User: The target is the bacterial toxin Y4kP, and the binder is an antibody Fv.

Target sequence: MRLIWTRRYLRELDAIGVYIAERNPRAAAKVVRAIHQTTARLLSDNPHLGRSGEIEGTRELVVPGLPYIVAYRVTEEQVDIVFVQHAAREWPDDA

Starting Fv: VH: QVQLVQSGAEVKKPGSSVKVSCRASGGFGDKFALSWVRQAPGQGLEWMGGIYAFLETTHYAQKFQGRVTITADASTSTAYMELSSLRSEDTAVYYCARDLPLDPDSILGFYAAFGYWGQGTLVTVSS VL: AIRMTQSPSSVSASVGDRVTITCRASQSIDDYLAWYQQKPGKAPKLLIYSASTLQSGVPSRFSGSGSGTDFTLTISSLQPEDFATYYCQQDAIVEYTFGPGTKVDIK

Predicted structure:
């Protein structure tokens, strides 16, 4: 299954890395690569692995072993990776 | 100032492969995005694929999926594009292009458009 | 993939003319749009990114505008060195795509 990476996802992934790197640059690299590479592997193999997302028409992948959720959309013959965020940030307490 | 220097022109037979190199004179570092864009004679620009080096991933245009392989060697600051199963319609000038880095604090080397271009490599495929 | 179109395909103009080139995307790309200039035998040169931000070293006679699906490149007073082909390009999604180009020729 072809993956399409959006600018929003890449910008948000970068922001996660920048936040972690302020304290631990090596940890930032590890986390950012893990999010990206795990998302690519899992959703290429099984695009329906994630749960139904909060936004209509999207699905959400909880990145195994990390507190991050990747939102994506499965369309005809491709998977659009829409954004990524920290799992605990906005549910149910997020403003 | 970043300069991208590409390998020289090549003449190839149909069915063969070509590998074009692109060296960054100021170095890549480990945070860069680099793409390959081709232009057939008298035609427009066509993105073939690219690499986000920090993420250790490559992306290919659907048209070239399965025929193109893009790699990079950070230690030599050189990227490569290999196109296989060449046909006459693959005759084109092949450019490497590096994304414009927007923020020096970026982990990915967050990028906008293609700010730096190689001089181009003419690949001629003739039977 | 996002399809990009440009209008006109070519224009004949004189030095000092105002030239306007339009670009349209097949879906919204917000402001993730770049403009390039290419002269014969040369690599493209970035003029504008993020729809309206002028790249360093590009003369102020070049300007870009638009967002969503409709974008414009304007050259306020055409100079002899501006006779070239101009391409738009979306960078909203990774399979980047270019418009077909607009050739600006001397009249």

What is the binding site like?

Model: It is mostly helical, with an adjoining strand. With each chain numbered sequentially, target R2 through R7 meet mainly CDR-L3, and target R7 and R11 meet CDR-L1. CDR-H3 lies along target L10, D14 and G17, while CDR-H2 covers the stretch from A29 to Q37. All structures and binding effects described here come from prediction, not from measurement. Each trial is compared with the incumbent, the best design so far.

User: What does VH L55->M do?

Model: It is predicted to impair binding. VH L55, in CDR-H2, rests against target H36 and makes a backbone hydrogen bond to Q37. The methionine variant has no reliable pose, so its contacts are unknown. Methionine is also hydrophobic, which suggests that leucine's branched, less flexible shape matters.

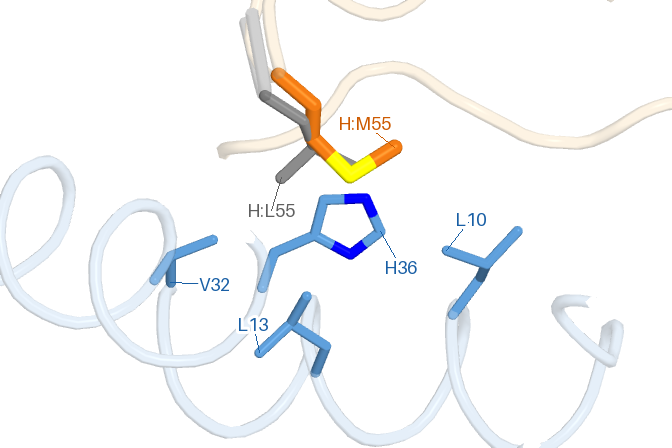
VH L55->M is shown near target L10, L13, V32 and H36, with the old side chain gray, the new one orange and target residues blue. In every panel, a dashed line is a polar contact in that particular model; the text goes by what most predictions agree on, which may be fewer bonds.

User: And VH Y52->N?

Model: The prediction is that it impairs binding. VH Y52 has no consistent target contact, yet with asparagine the complex cannot be placed with confidence. Contacts do not explain this, though the ring may support the shape of CDR-H2.

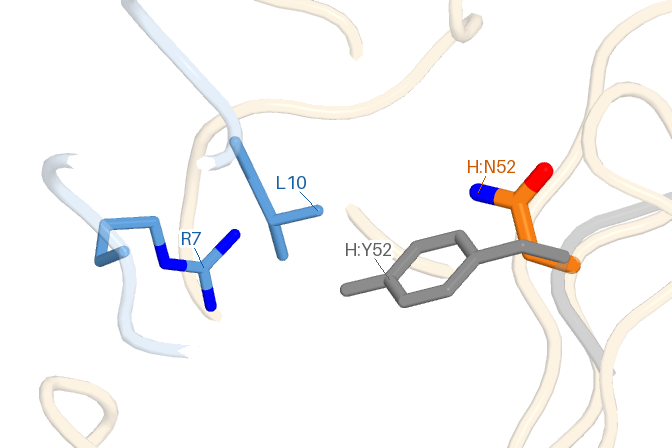
VH Y52->N is shown with target R7 and L10.

User: What about VH F54->Q + VH L55->S?

Model: Together they are predicted to impair binding severely. VH F54 lies against target A29, V32 and R33, next to VH L55 on H36. Both replacements are polar, and no dependable pose emerges. The likely cost is the hydrophobic cover over this helix, but it cannot be divided between the mutations.

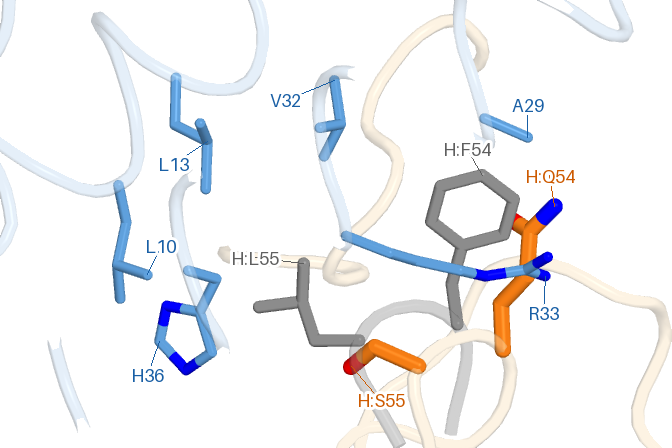
VH F54->Q + VH L55->S is laid onto the earlier design's pose, with target L10, L13, A29, V32, R33 and H36.

User: How does VH L55->W fare?

Model: It is predicted to impair binding greatly, and the pose is again uncertain. The indole ring is probably too bulky for the space leucine fills beside target H36. As with methionine, hydrophobicity alone seems insufficient.

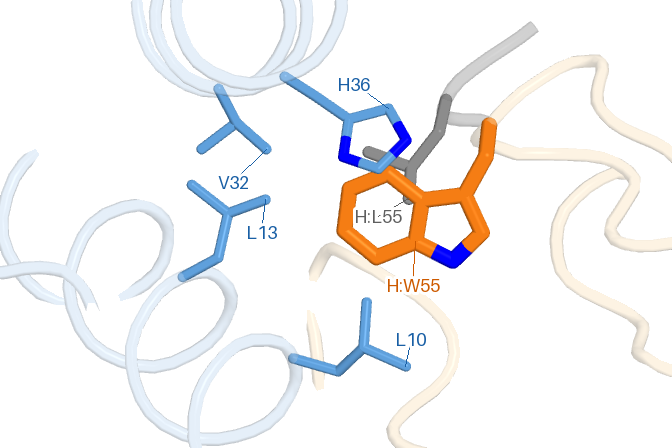
VH L55->W appears beside target L10, L13, V32 and H36.

User: What happens with VH L55->R + VL E95->T?

Model: This pair is predicted to impair binding sharply. It puts a long, positive side chain where leucine meets target H36, and removes the CDR-L3 carboxylate that forms a salt bridge with target R2. Either could hurt on this arginine-rich surface, but the variant has no trustworthy pose and the effects cannot be separated.

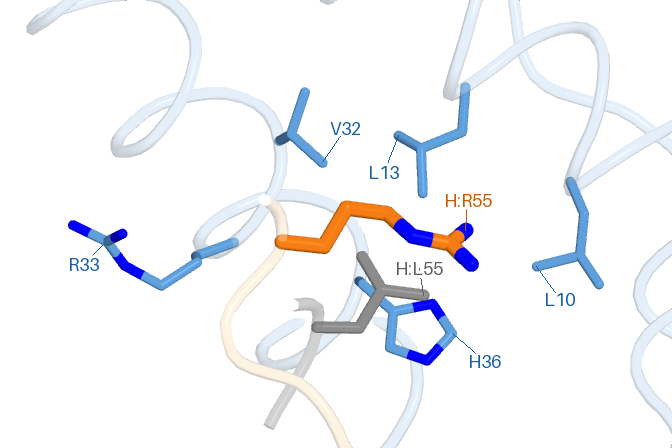
VH L55->R is drawn with target L10, L13, V32, R33 and H36.

User: What does VL Y32->N do?

Model: Predicted binding stays about the same. VL Y32, in CDR-L1, lies against target R7 and R11 and hydrogen-bonds to R11. Asparagine gives up R11 but keeps touching R7 and hydrogen-bonds to it, so the ring appears replaceable. The starting design remains the incumbent.

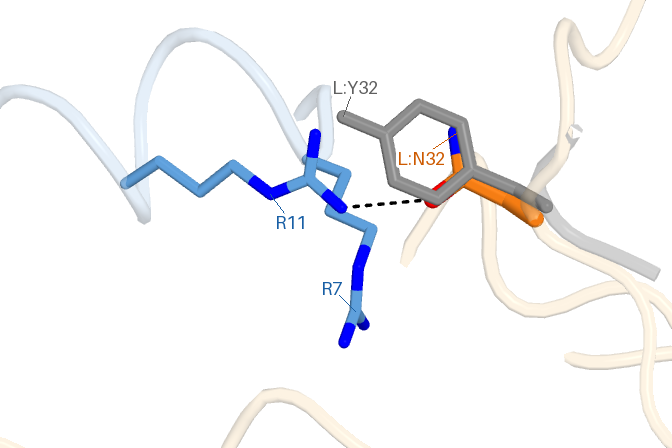
VL Y32->N is shown with target R7 and R11.

User: And VH S106->N?

Model: That is predicted to impair binding. VH S106, in CDR-H3, hydrogen-bonds to target D14. Asparagine can also donate a hydrogen bond, but the variant's placement is unreliable. Its larger side chain may not suit a spacing that fits a small hydroxyl.

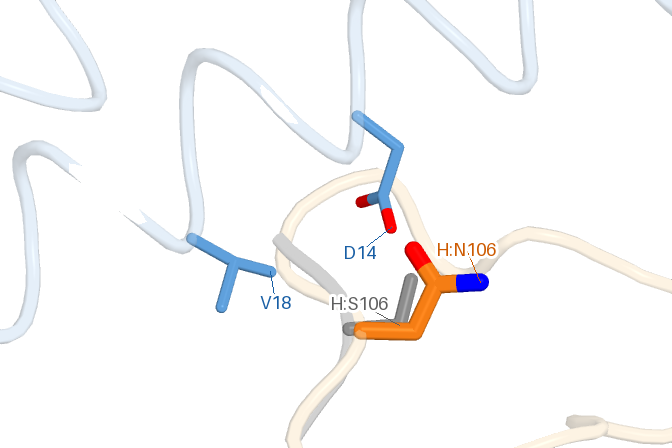
VH S106->N is drawn near target D14 and V18.

User: What about VL Y32->E?

Model: It is predicted to improve binding. Glutamate keeps the contact with target R7 and forms salt bridges with both R7 and R11, where tyrosine offers packing and a neutral hydrogen bond. Since uncharged asparagine only breaks even, the negative charge is the likely advantage. This variant becomes the incumbent.

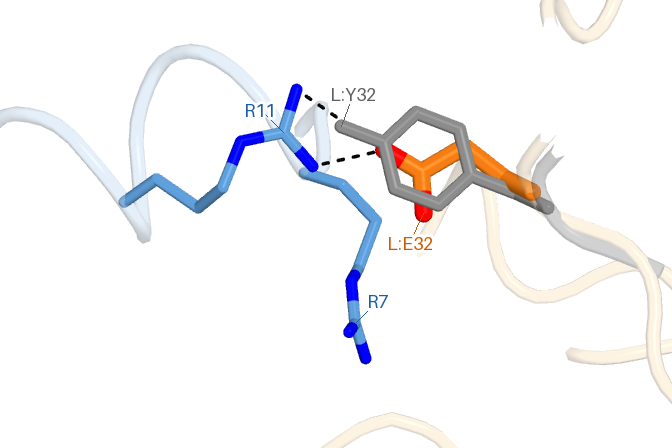
VL Y32->E appears with target R7 and R11.

User: How about VH I107->T + VH L108->V?

Model: The combination is predicted to impair binding heavily. Both CDR-H3 residues hydrogen-bond to target D14 through their backbones, while VH I107 covers G17 and V18 and VH L108 leans on D14. No credible pose remains. The smaller side chains may lose hydrophobic contact and unsettle the loop around D14, though neither mutation is tested alone.

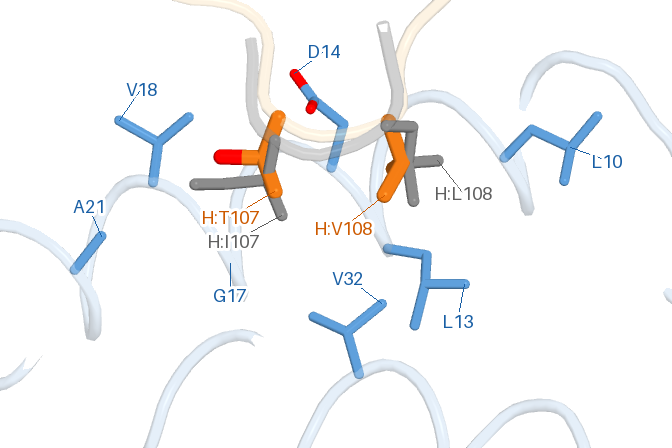
VH I107->T + VH L108->V is shown with target L10, L13, D14, G17, V18, A21 and V32.

User: What does VL V94->T do?

Model: It is predicted to impair binding. VL V94, in CDR-L3, makes a backbone-to-backbone hydrogen bond with target W5 and nestles against that residue. Threonine only grazes I4 and W5. The two side chains have nearly the same shape, so exchanging a methyl for a hydroxyl probably spoils a nonpolar contact.

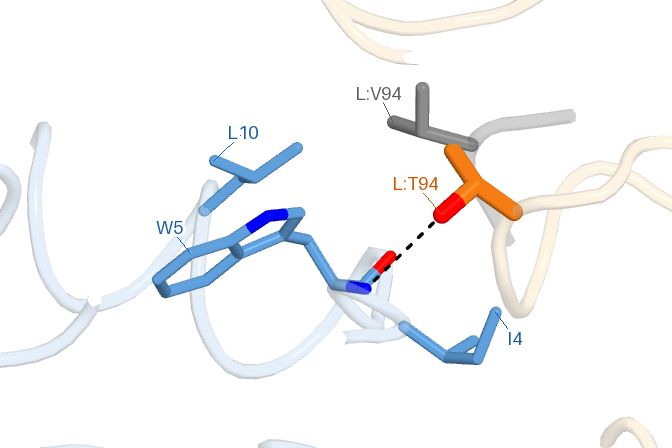
VL V94->T is drawn with target I4, W5 and L10.

User: And VH S106->R?

Model: It is predicted to impair binding severely. Arginine might seem a natural partner for target D14, but serine's hydrogen bond is given up and no convincing pose is found. Taken with asparagine, this suggests that the position needs a small side chain more than a complementary charge.

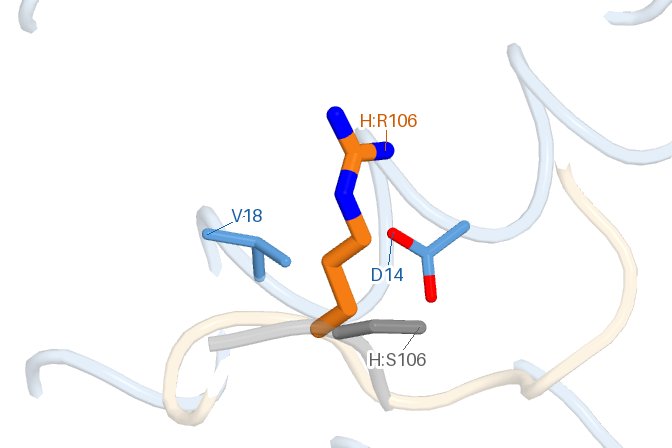
VH S106->R is shown near target D14 and V18.

User: What happens with VH F54->V?

Model: It is predicted to improve binding greatly. In the incumbent, phenylalanine contacts target A29 and V32 and makes a backbone hydrogen bond to R33. Valine keeps A29 and that bond but releases V32, which VH L55 and VH L108 now reach. Removing the ring plausibly lets both loops settle closer to the helix while position 54 stays hydrophobic. The new incumbent carries VH F54->V + VL Y32->E.

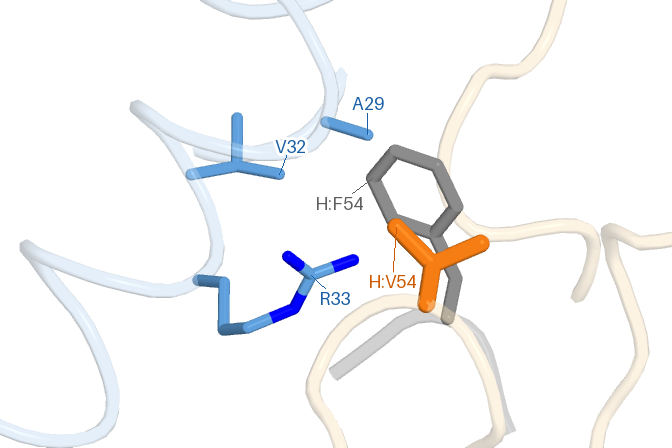
VH F54->V appears with target A29, V32 and R33.

User: What about VH F110->P + VL E32->D?

Model: Together they are predicted to impair binding sharply. VH F110 rests on target L10, and proline makes no lasting contact. VL D32 still touches target R7 and forms salt bridges with R7 and R11, where the incumbent's glutamate bridges only to R11. VH H59 also shifts its hydrogen bond from target H36 to W5. With the charge pairing intact, suspicion falls on the lost ring and proline's constraint on CDR-H3, but this trial does not isolate them.

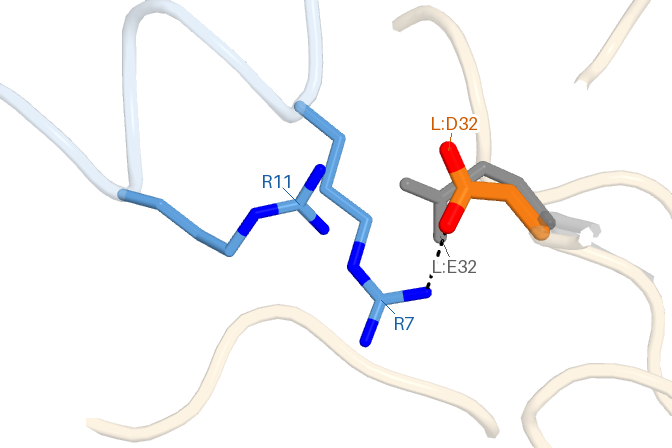
VL E32->D is shown with target R7 and R11.

User: How does VH A112->G + VL E95->D fare?

Model: This pair is predicted to improve binding. VH position 112 only brushes target R7 with either residue, and VL D95 keeps glutamate's salt bridge with target R2, so the contacts do not account for the gain. Glycine may ease the CDR-H3 backbone, or the shorter acid may hold R2 more firmly. Neither can be credited alone, and both join the incumbent.

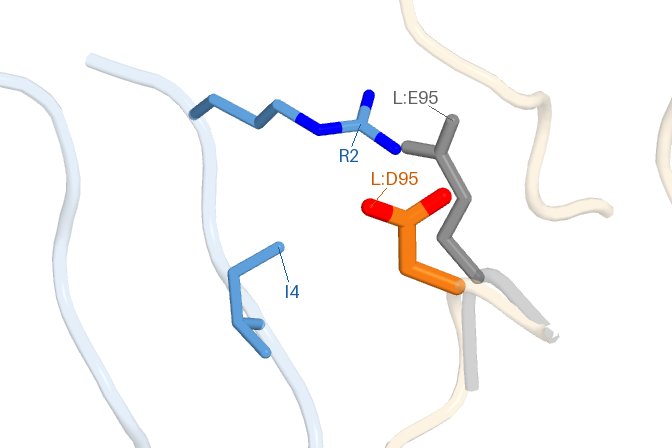
VL E95->D is drawn with target R2 and I4.

User: And VH D99->E?

Model: It leaves predicted binding essentially unchanged. Neither acid at this CDR-H3 position engages the target consistently. Elsewhere, VH T57 gains contact with target H36 and VH H59 hydrogen-bonds to W5, without evident benefit. The incumbent keeps aspartate.

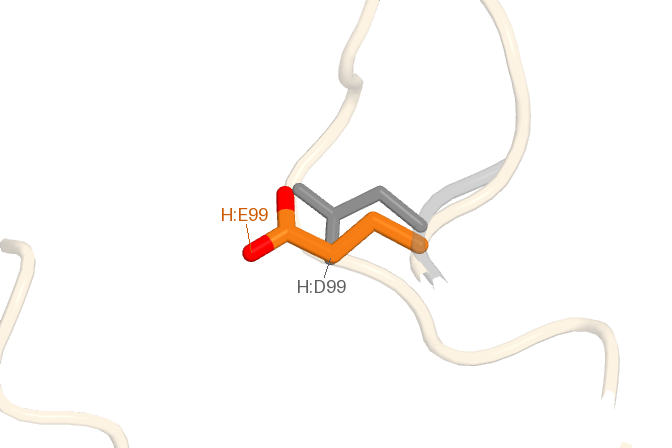
VH D99->E is shown with no target residue close enough to be drawn.

User: What about VH D105->N + VL V94->T?

Model: These are predicted to impair binding. VH position 105 skims target V18 before and after. VL T94 keeps the backbone bond with target W5 and adds a hydrogen bond to the W5 backbone, but loses valine's packing. VH T57 again picks up target H36, and VH H59 picks up W5. Threonine is the likelier cause, given its earlier result.

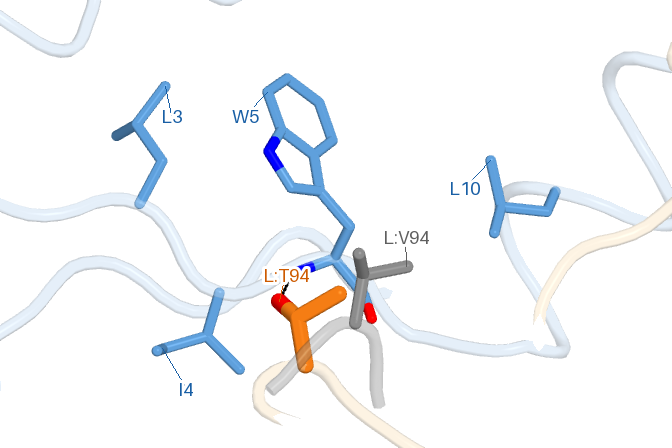
VL V94->T appears with target L3, I4, W5 and L10.

User: What does VL V94->T do alone on this incumbent?

Model: It is again predicted to impair binding, so the loss does not require VH D105->N. Threonine retains the backbone pairing and adds its hydrogen bond to the target W5 backbone, and VH H59 also bonds to W5. Every threonine variant lacks valine's snug contact with W5, which suggests that this packing is worth more than the added polar bonds.

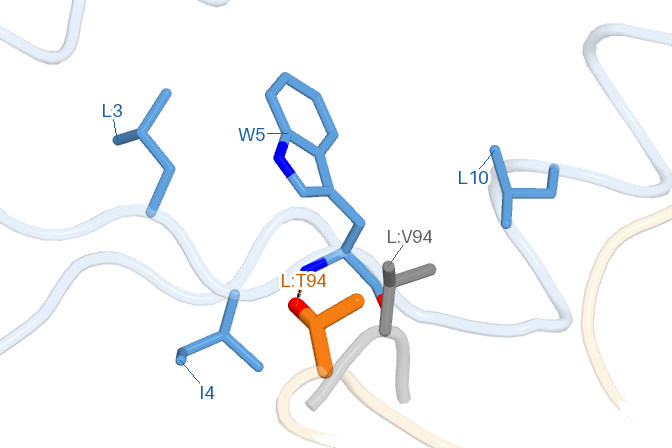
VL V94->T is shown beside target L3, I4, W5 and L10.

User: And VL A92->P?

Model: It is predicted to impair binding drastically. VL A92 makes a backbone-to-backbone hydrogen bond with target R7, whereas proline hardly reaches it. Proline has no amide hydrogen and restricts the backbone, which probably disrupts how CDR-L3 aligns with the target. VL I93 moves from target I4 to L10, VH L55 loses V32, and VH H59 loses its bond to H36.

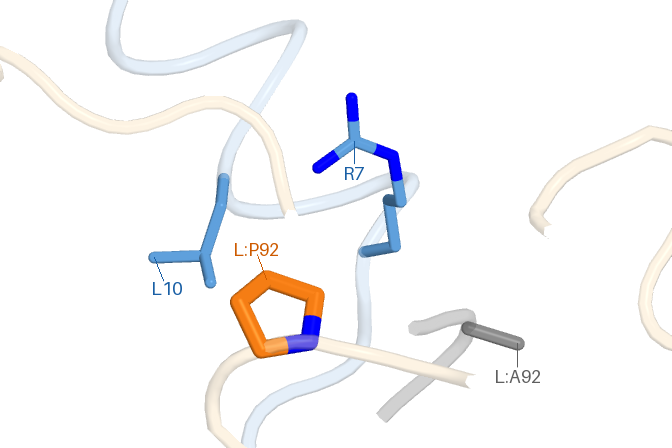
VL A92->P is shown with target R7 and L10, with the old binder laid onto the new pose.

User: Which design comes out best overall?

Model: It is the incumbent carrying VH F54->V + VH A112->G + VL Y32->E + VL E95->D. It is predicted to bind far better than the start, and its modelled interface is confident.

Final Fv: VH: QVQLVQSGAEVKKPGSSVKVSCRASGGFGDKFALSWVRQAPGQGLEWMGGIYAVLETTHYAQKFQGRVTITADASTSTAYMELSSLRSEDTAVYYCARDLPLDPDSILGFYGAFGYWGQGTLVTVSS VL: AIRMTQSPSSVSASVGDRVTITCRASQSIDDELAWYQQKPGKAPKLLIYSASTLQSGVPSRFSGSGSGTDFTLTISSLQPEDFATYYCQQDAIVDYTFGPGTKVDIK

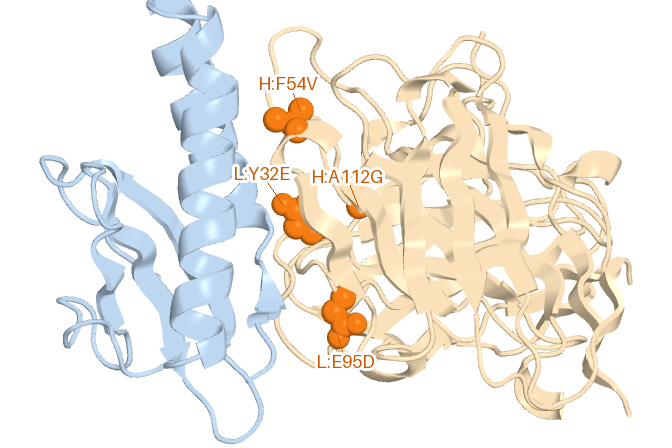
The whole final complex is shown with the target pale blue, the binder pale orange and side chains that differ from the start as orange spheres.

User: What does this target want from a binder?

Model: The predictions favor acids facing its arginines: VL E32 beside target R7 and R11, VL D95 at R2, and the untested VH E56 at R33. Along target W5 to R7, they favor intact backbone pairing through VL A92 and VL V94, with a nonpolar side chain against W5.

On the helices, they favor closely fitted aliphatic residues: a compact valine at VH 54 against target A29, and leucine at VH 55 against V32 and H36. Target D14 is held by a small hydroxyl at VH 106 and the backbones of VH I107 and VH L108, whose side chains cover the nearby helical surface. VH Y52 is worth keeping despite its lack of steady contact, and VH G112 is supported only in combination with VL D95.

The changes to avoid, by these predictions, are bulk at VH 54 or 106, replacing VH L55, shrinking VH 107 and 108 together, threonine at VL 94, and proline at VL 92 or, less certainly, VH 110.